The starting design is an 88-residue helical minibinder that lays its first two helices against an SgcJ/EcaC family oxidoreductase from Pseudomonadota. All structures and binding effects here are computed, not measured, and may be mistaken.

Target sequence: MSQDPVQVVMQMIKAWDDRDGDKIADLFTEDGVLHSMMIDPIKGRENIRPRMKFLVDNASYMKIEPRNIAVKGNTVFLERTDNFTFKGHSGKVPVVGVLEIRDGKVAEWREYYDRKELLEAMGVGEDF

Starting design: NEEEEADNALVQSFVNLLRWMLHMAIAAGEDLEETYEEFLDFLENYFEDDDDDDDDSDDDRRRRRRIARRIKRSAKRIYKRFLRRLRR

Co-folded model of the target and the binder:
Amino acid sequence: MSQDPVQVVMQMIKAWDDRDGDKIADLFTEDGVLHSMMIDPIKGRENIRPRMKFLVDNASYMKIEPRNIAVKGNTVFLERTDNFTFKGHSGKVPVVGVLEIRDGKVAEWREYYDRKELLEAMGVGEDF
Amino acid sequence: NEEEEADNALVQSFVNLLRWMLHMAIAAGEDLEETYEEFLDFLENYFEDDDDDDDDSDDDRRRRRRIARRIKRSAKRIYKRFLRRLRR
């Protein structure tokens, strides 16, 4: 029996809030794709895992605050604010994500946000 | 073969992480040598955290050490190339 797509997304939000990099990765399908749309995607759960663990291991605070959630079939649209402190830099960044759910996991996660705003919030003065 | 391709992909993922970290360090005005050492510490922890798990066979441990050595070798080359490109 397929798990509710919104429930899968809420599990992902909790994994980020818990800063559990392995759980974040395990919520992707084996062939899962994480794609911030202005840069190249990370393809494959085991390729996603090192990046996620590095990010959350260096965060002293993480809180994802959903604003709007919409569903079409197995596609979840999540508008949220990401609140974090990363390497001592605190940020509050609005993001829209589109998550494709398959077999109770995230098969693709497309992220739409202002990259300059995110980088500045992370203490990064120029794009890279 | 499929195992070799997976190993190559994992090595590439860590190389990409180092590039990302180094570019972020430059953009943030952070020390590049400290960033490189941070990467090496992260790498060591990533591949050694499972030593107290009975599920690890001798073959699995050898494969993990091989992958870690490949990553370290590639990372050193990337770091040195990165430093040269910054030019005095």

The binder's first helix runs from target Asn47, past Pro50 and Phe54, to a target loop bearing Val124 and Phe128. Its second helix lies alongside, meeting target Arg49, Pro50, Lys53, Phe54 and Lys87. Each mutant is made from, and compared with, the baseline, meaning the best design so far. All mutations are in the binder.

Does changing alanine 27 to lysine, alanine 28 to methionine and glutamate 38 to serine make the association less stable?

Result: Yes, it is predicted to be far less stable, with no reliable pose. Ala27 sat against target Val124 and Glu126, its backbone hydrogen-bonded to Gly125, while binder Ala28 grazed that loop. Longer side chains may crowd it, and serine cannot keep Glu38's salt bridge to target Lys87.

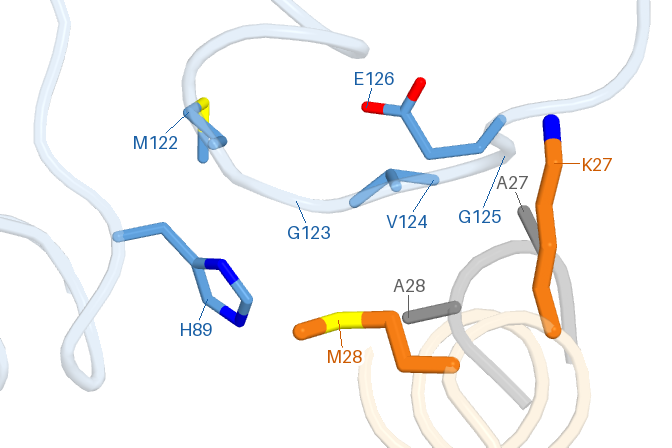
Alanine 27 to lysine and alanine 28 to methionine, old side chains gray and new orange, with target Val124, Gly125 and Glu126 in blue. Here and below, any dashes link polar atoms that lie close in one sampled model; some don't hold up in repeat predictions, and the text doesn't count them.

Is it bad news for binding to change histidine 23 to glutamine, alanine 27 to isoleucine and glutamate 38 to phenylalanine?

Result: Yes, predicted binding suffers greatly, and the binder's placement becomes uncertain. His23 leaned on target Phe128. That ring contact and the salt bridge are given up as bulk is added beside the target loop, so no single mutation can be blamed.

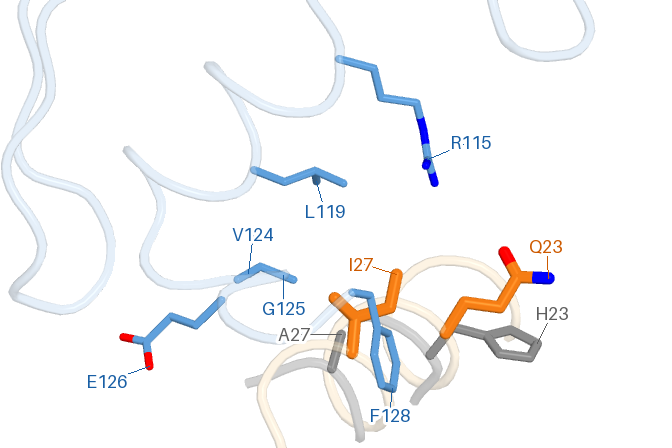
Alanine 27 to isoleucine and histidine 23 to glutamine near target Val124, Glu126 and Phe128.

Does a mutant with serine 13 to alanine and histidine 23 to lysine at least match the baseline?

Result: Yes, it surpasses it in predicted binding and becomes the baseline. Ala13 still touches target Asn47, and Lys23 still meets target Phe128. Binder Leu17 now also reaches target Arg51, and binder Ala27 reaches Phe128. Alanine may steady the helix, and lysine's carbon chain can lie along an aromatic ring, but their contributions cannot be separated.

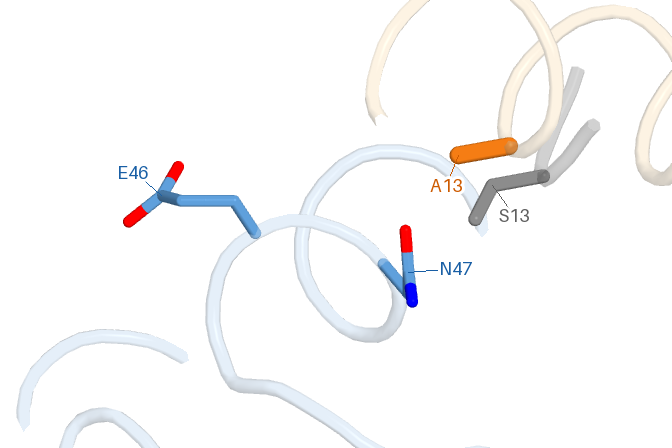
Serine 13 to alanine beside target Glu46 and Asn47.

After changing tryptophan 20 to isoleucine, lysine 23 to tryptophan and alanine 27 to valine, does the binder attach better?

Result: No, it is predicted to attach far less well, without a settled pose. Trp20 spanned target Arg51, Phe54, Leu55 and Phe128, a reach isoleucine probably cannot match. The other two mutations add bulk where the binder met Phe128.

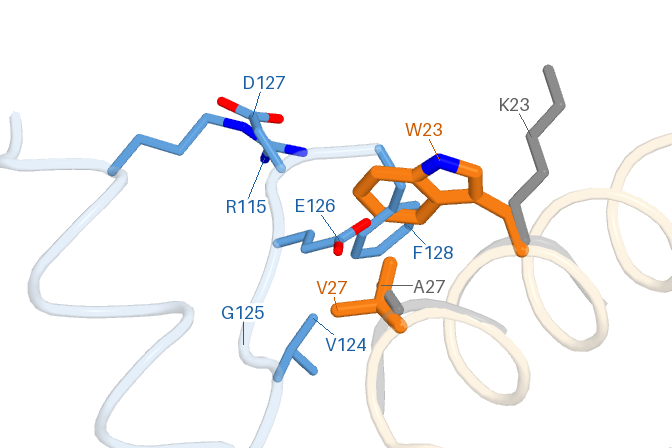
Alanine 27 to valine and lysine 23 to tryptophan, overlaid on the baseline pose near target Glu126 and Phe128.

Suppose we change methionine 24 to asparagine and phenylalanine 42 to glutamate. What happens to binding?

Result: It is expected to weaken sharply, and no convincing complex emerges. Met24 nestled among target Phe86, Val124 and Phe128, while binder Phe42 covered target Pro50, Lys53 and Phe54. Polar replacements probably pay to shed water on these largely greasy surfaces and gain little back.

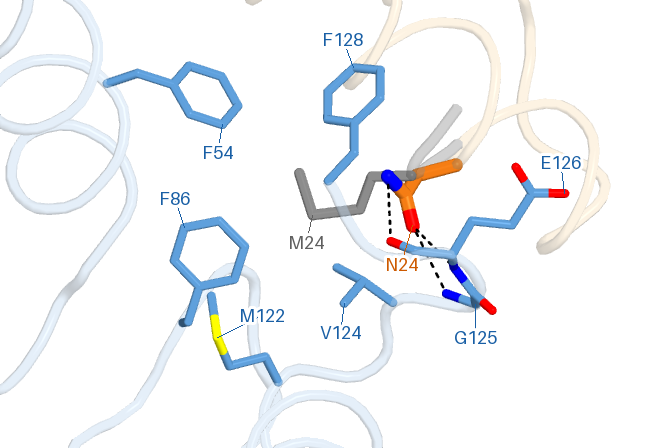
Methionine 24 to asparagine among target Phe86, Val124 and Phe128.

Is the complex destabilized by changing methionine 21 to tryptophan, methionine 24 to phenylalanine and tyrosine 46 to methionine?

Result: Yes, computed stability drops greatly, leaving no dependable pose. Rigid rings may not fit where the flexible methionines met target Phe54 and the Val124 loop. The binder also gives up Tyr46's broad ring against target Arg49, Pro50 and Lys53.

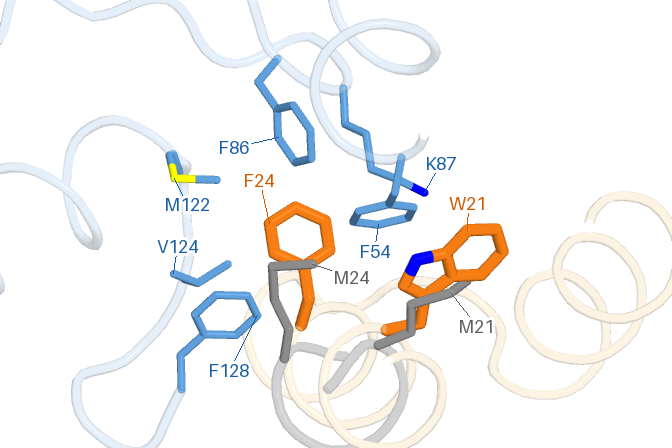
Methionine 24 to phenylalanine and methionine 21 to tryptophan near target Phe54, Phe86 and Val124.

Does binding suffer with phenylalanine 14 to methionine, methionine 24 to isoleucine and alanine 27 to methionine?

Result: Yes, modelled binding suffers heavily. Met14 keeps the contact with target Pro50, but binder Ile24 and Met27 engage only target Val124. Binder Trp20 and Lys23 also lose target Phe128, suggesting that the hold on this ring depends on several neighbours fitting together.

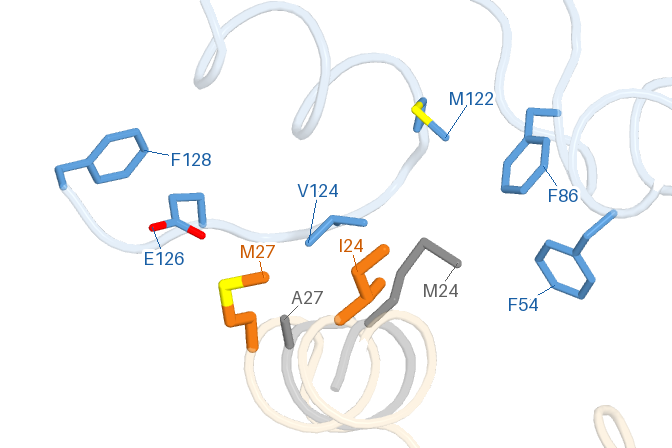
Alanine 27 to methionine and methionine 24 to isoleucine near target Val124 and Phe128.

With alanine 9 to serine, aspartate 49 to glutamate and serine 74 to alanine, is the binder at least as good as the baseline?

Result: Yes, its predicted binding is better, and all three mutations carry forward. Ala9 only brushed target Asn47, whereas serine hydrogen-bonds to it. Binder positions 49, in a loop, and 74, in the third helix, make no lasting target contact before or after. Leu17 loses target Arg51, and Ala27 loses its backbone bond to target Gly125. The new bond plausibly helps, though the other mutations may act through the binder's fold.

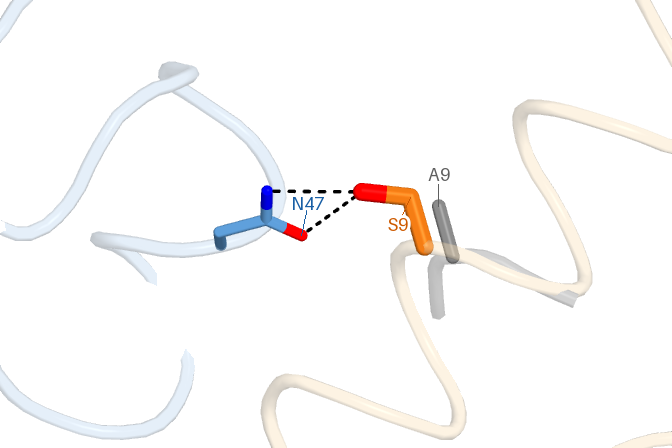
Alanine 9 to serine beside target Asn47.

Does the binder hold on better after changing leucine 17 to alanine and alanine 27 to glutamine?

Result: No, its predicted hold is far weaker and its position unclear. Alanine is probably too short to replace Leu17 against target Phe54, and glutamine may crowd target Glu126 and Phe128, where a methyl group sat.

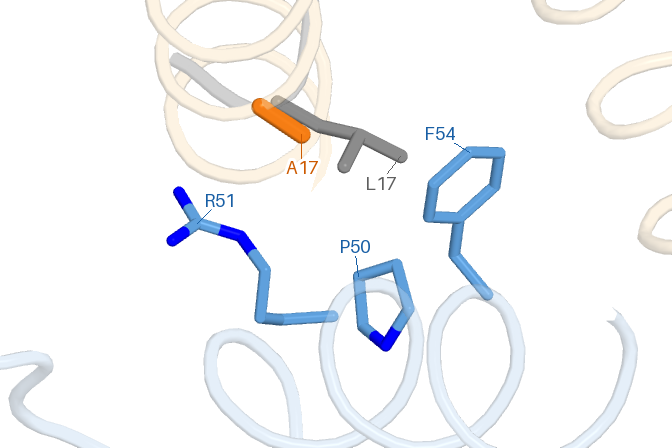
Leucine 17 to alanine, overlaid on the baseline pose near target Pro50, Arg51 and Phe54.

What would follow from changing alanine 13 to valine, alanine 27 to glycine and glutamate 38 to arginine?

Result: Binding is predicted to weaken greatly, with no trustworthy pose. Valine adds branching beside target Asn47, glycine removes the methyl facing the target loop, and both favor helices less than alanine. Arginine puts a positive charge where the binder paired with target Lys87.

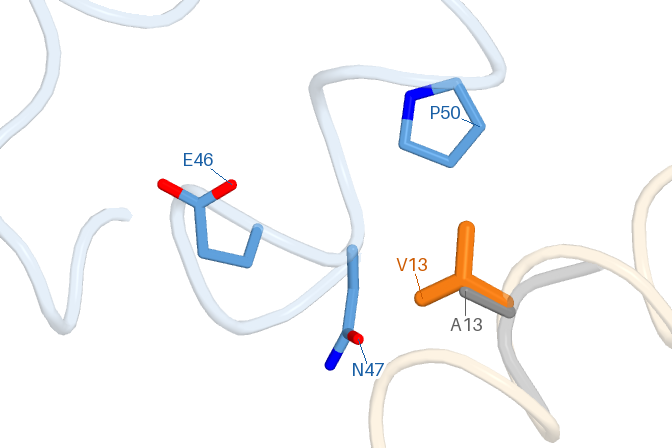
Alanine 13 to valine, overlaid on the baseline pose near target Asn47 and Pro50.

Do alanine 28 to valine and glutamate 38 to arginine loosen the association?

Result: Yes, it is computed to be much looser, with no clear docking. Ala28 only skimmed target Gly123, while binder Glu38 touched target Phe54 and paired with Lys87. Charge repulsion is a plausible cause, though valine may also crowd the loop.

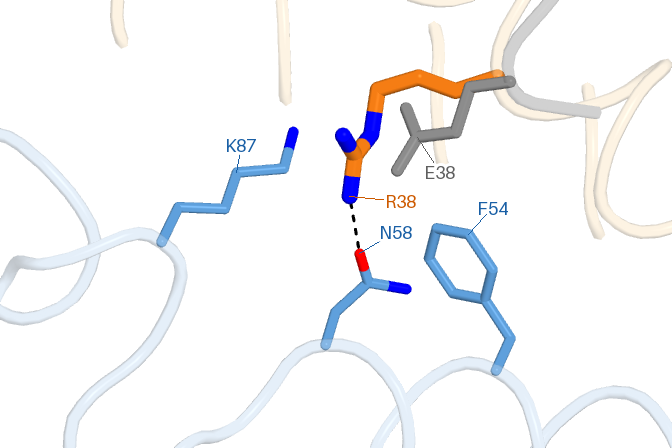
Glutamate 38 to arginine near target Phe54, Asn58 and Lys87.

Do phenylalanine 14 to leucine, methionine 24 to glutamine and phenylalanine 42 to alanine spell trouble for binding?

Result: Yes, predicted binding falls steeply and the pose is unresolved. Both binder rings rested on target Pro50, so smaller side chains probably leave it poorly covered. Glutamine brings a polar amide to where Met24 met target Val124 and Phe128.

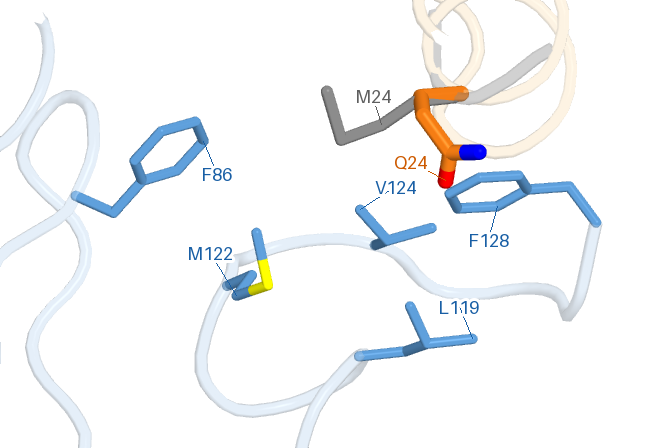
Methionine 24 to glutamine, overlaid on the baseline pose near target Val124 and Phe128.

Does a mutant with lysine 23 to arginine, glutamate 38 to tyrosine and tyrosine 46 to arginine measure up to the baseline?

Result: No, its predicted binding falls short. Arg23 keeps target Phe128, and Tyr38 stays on target Phe54, trading the salt bridge for a hydrogen bond to target Asn58. Arg46 makes no steady contact, perhaps repelled by target Arg49 and Lys53. Binder Leu17 gains target Pro50 and Ala27 gains backbone bonds to target Gly125 and Glu126, but the binder loses Ser9's bond to target Asn47 and Met24's contact with target Val124.

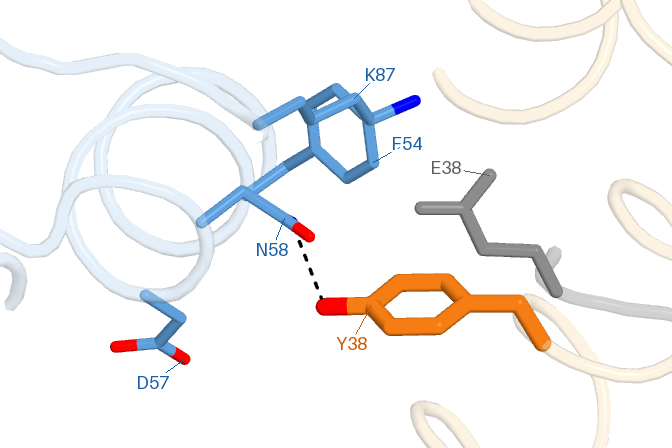
Glutamate 38 to tyrosine near target Phe54, Asn58 and Lys87.

Is attachment improved by changing leucine 17 to arginine and glutamate 38 to arginine?

Result: No, modelled attachment is far poorer, with no credible pose. Both original residues touched target Phe54. The arginines remove the salt bridge and bring positive charge near target Arg51 and Lys87, which probably repel them.

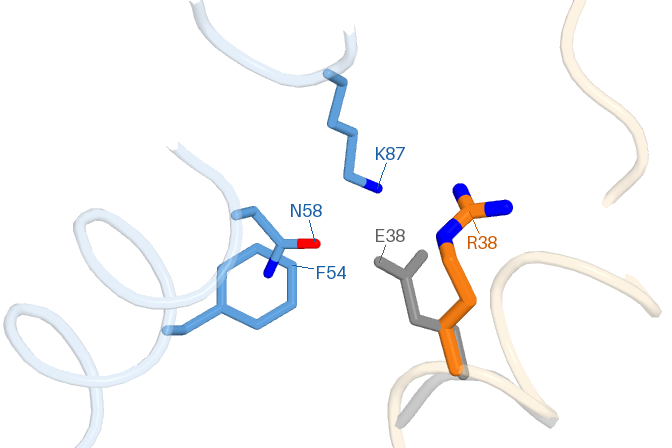
Glutamate 38 to arginine, overlaid on the baseline pose near target Phe54 and Lys87.

If we change serine 9 to threonine and alanine 13 to glutamine, how does binding respond?

Result: It is expected to weaken greatly. Thr9 merely grazes target Asn47, losing the hydrogen bond, while binder Gln13 still touches that residue. Trp20 loses target Arg51. Extra bulk may unsettle the helix's fit, but these modest contact changes do not fully explain the drop.

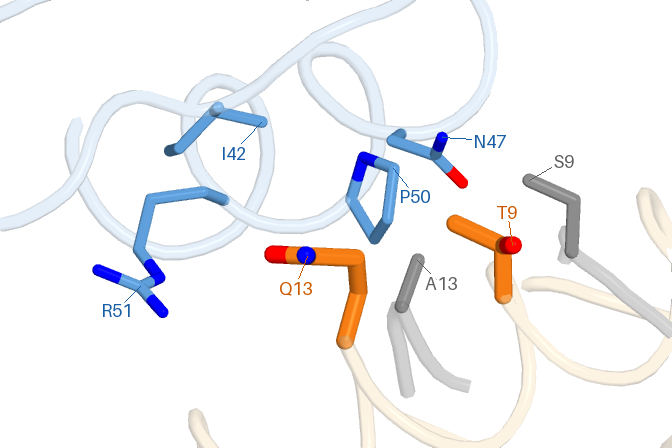
Alanine 13 to glutamine and serine 9 to threonine near target Asn47 and Arg51.

Is the association less stable with leucine 10 to glycine, phenylalanine 42 to glutamine and tyrosine 46 to leucine?

Result: Yes, predicted stability is far lower, and the binder shifts. Leu10 skimmed target Glu46, Asn47 and Pro50, whereas glycine brushes only Asn47. Binder Gln42 keeps just target Phe54, and Leu46 loses target Arg49. Binder Ser9 switches from target Asn47 to Lys43, and binder Ala6 bonds to Asn47 through its backbone. Ala13 loses target Asn47, and Trp20 loses target Arg51. The two rings may have helped keep the binder in register.

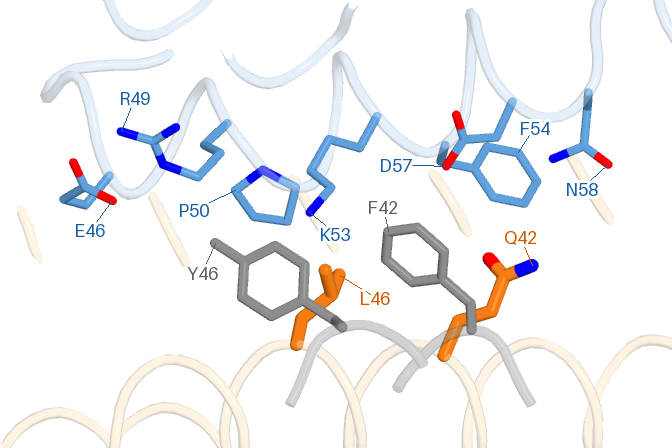
Tyrosine 46 to leucine and phenylalanine 42 to glutamine near target Arg49, Pro50, Lys53 and Phe54.

The best design overall combines alanine 9 to serine, serine 13 to alanine, histidine 23 to lysine, aspartate 49 to glutamate and serine 74 to alanine. It is predicted to bind far better than the start, with a confidently modelled interface.

Final design: NEEEEADNSLVQAFVNLLRWMLKMAIAAGEDLEETYEEFLDFLENYFEEDDDDDDDSDDDRRRRRRIARRIKRAAKRIYKRFLRRLRR

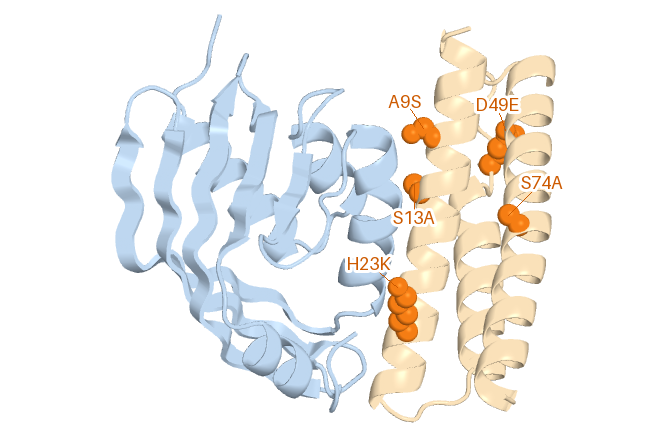
The final complex, target pale blue and binder pale orange, with side chains that differ from the start as orange spheres.

What does this target want from a binder?

The predictions favor a hydrophobic face over target Pro50, Phe54, Val124 and Phe128. On the binder, that means aromatic Phe14, Phe42 and Tyr46 around the proline, Leu17 and Met21 on target Phe54, Trp20 bridging helix and loop, and flexible Met24 against the loop. At the edges, they favor small binder residues, Ser9 and Ala13, by target Asn47, Lys23 and compact Ala27 by target Phe128, and acidic Glu38 opposite target Lys87.

They disfavor shrinking the central side chains or making them polar, replacing Ala27, and adding positive charge at binder positions 17, 38 or 46. Because every mutant combines mutations, each of these preferences remains an inference.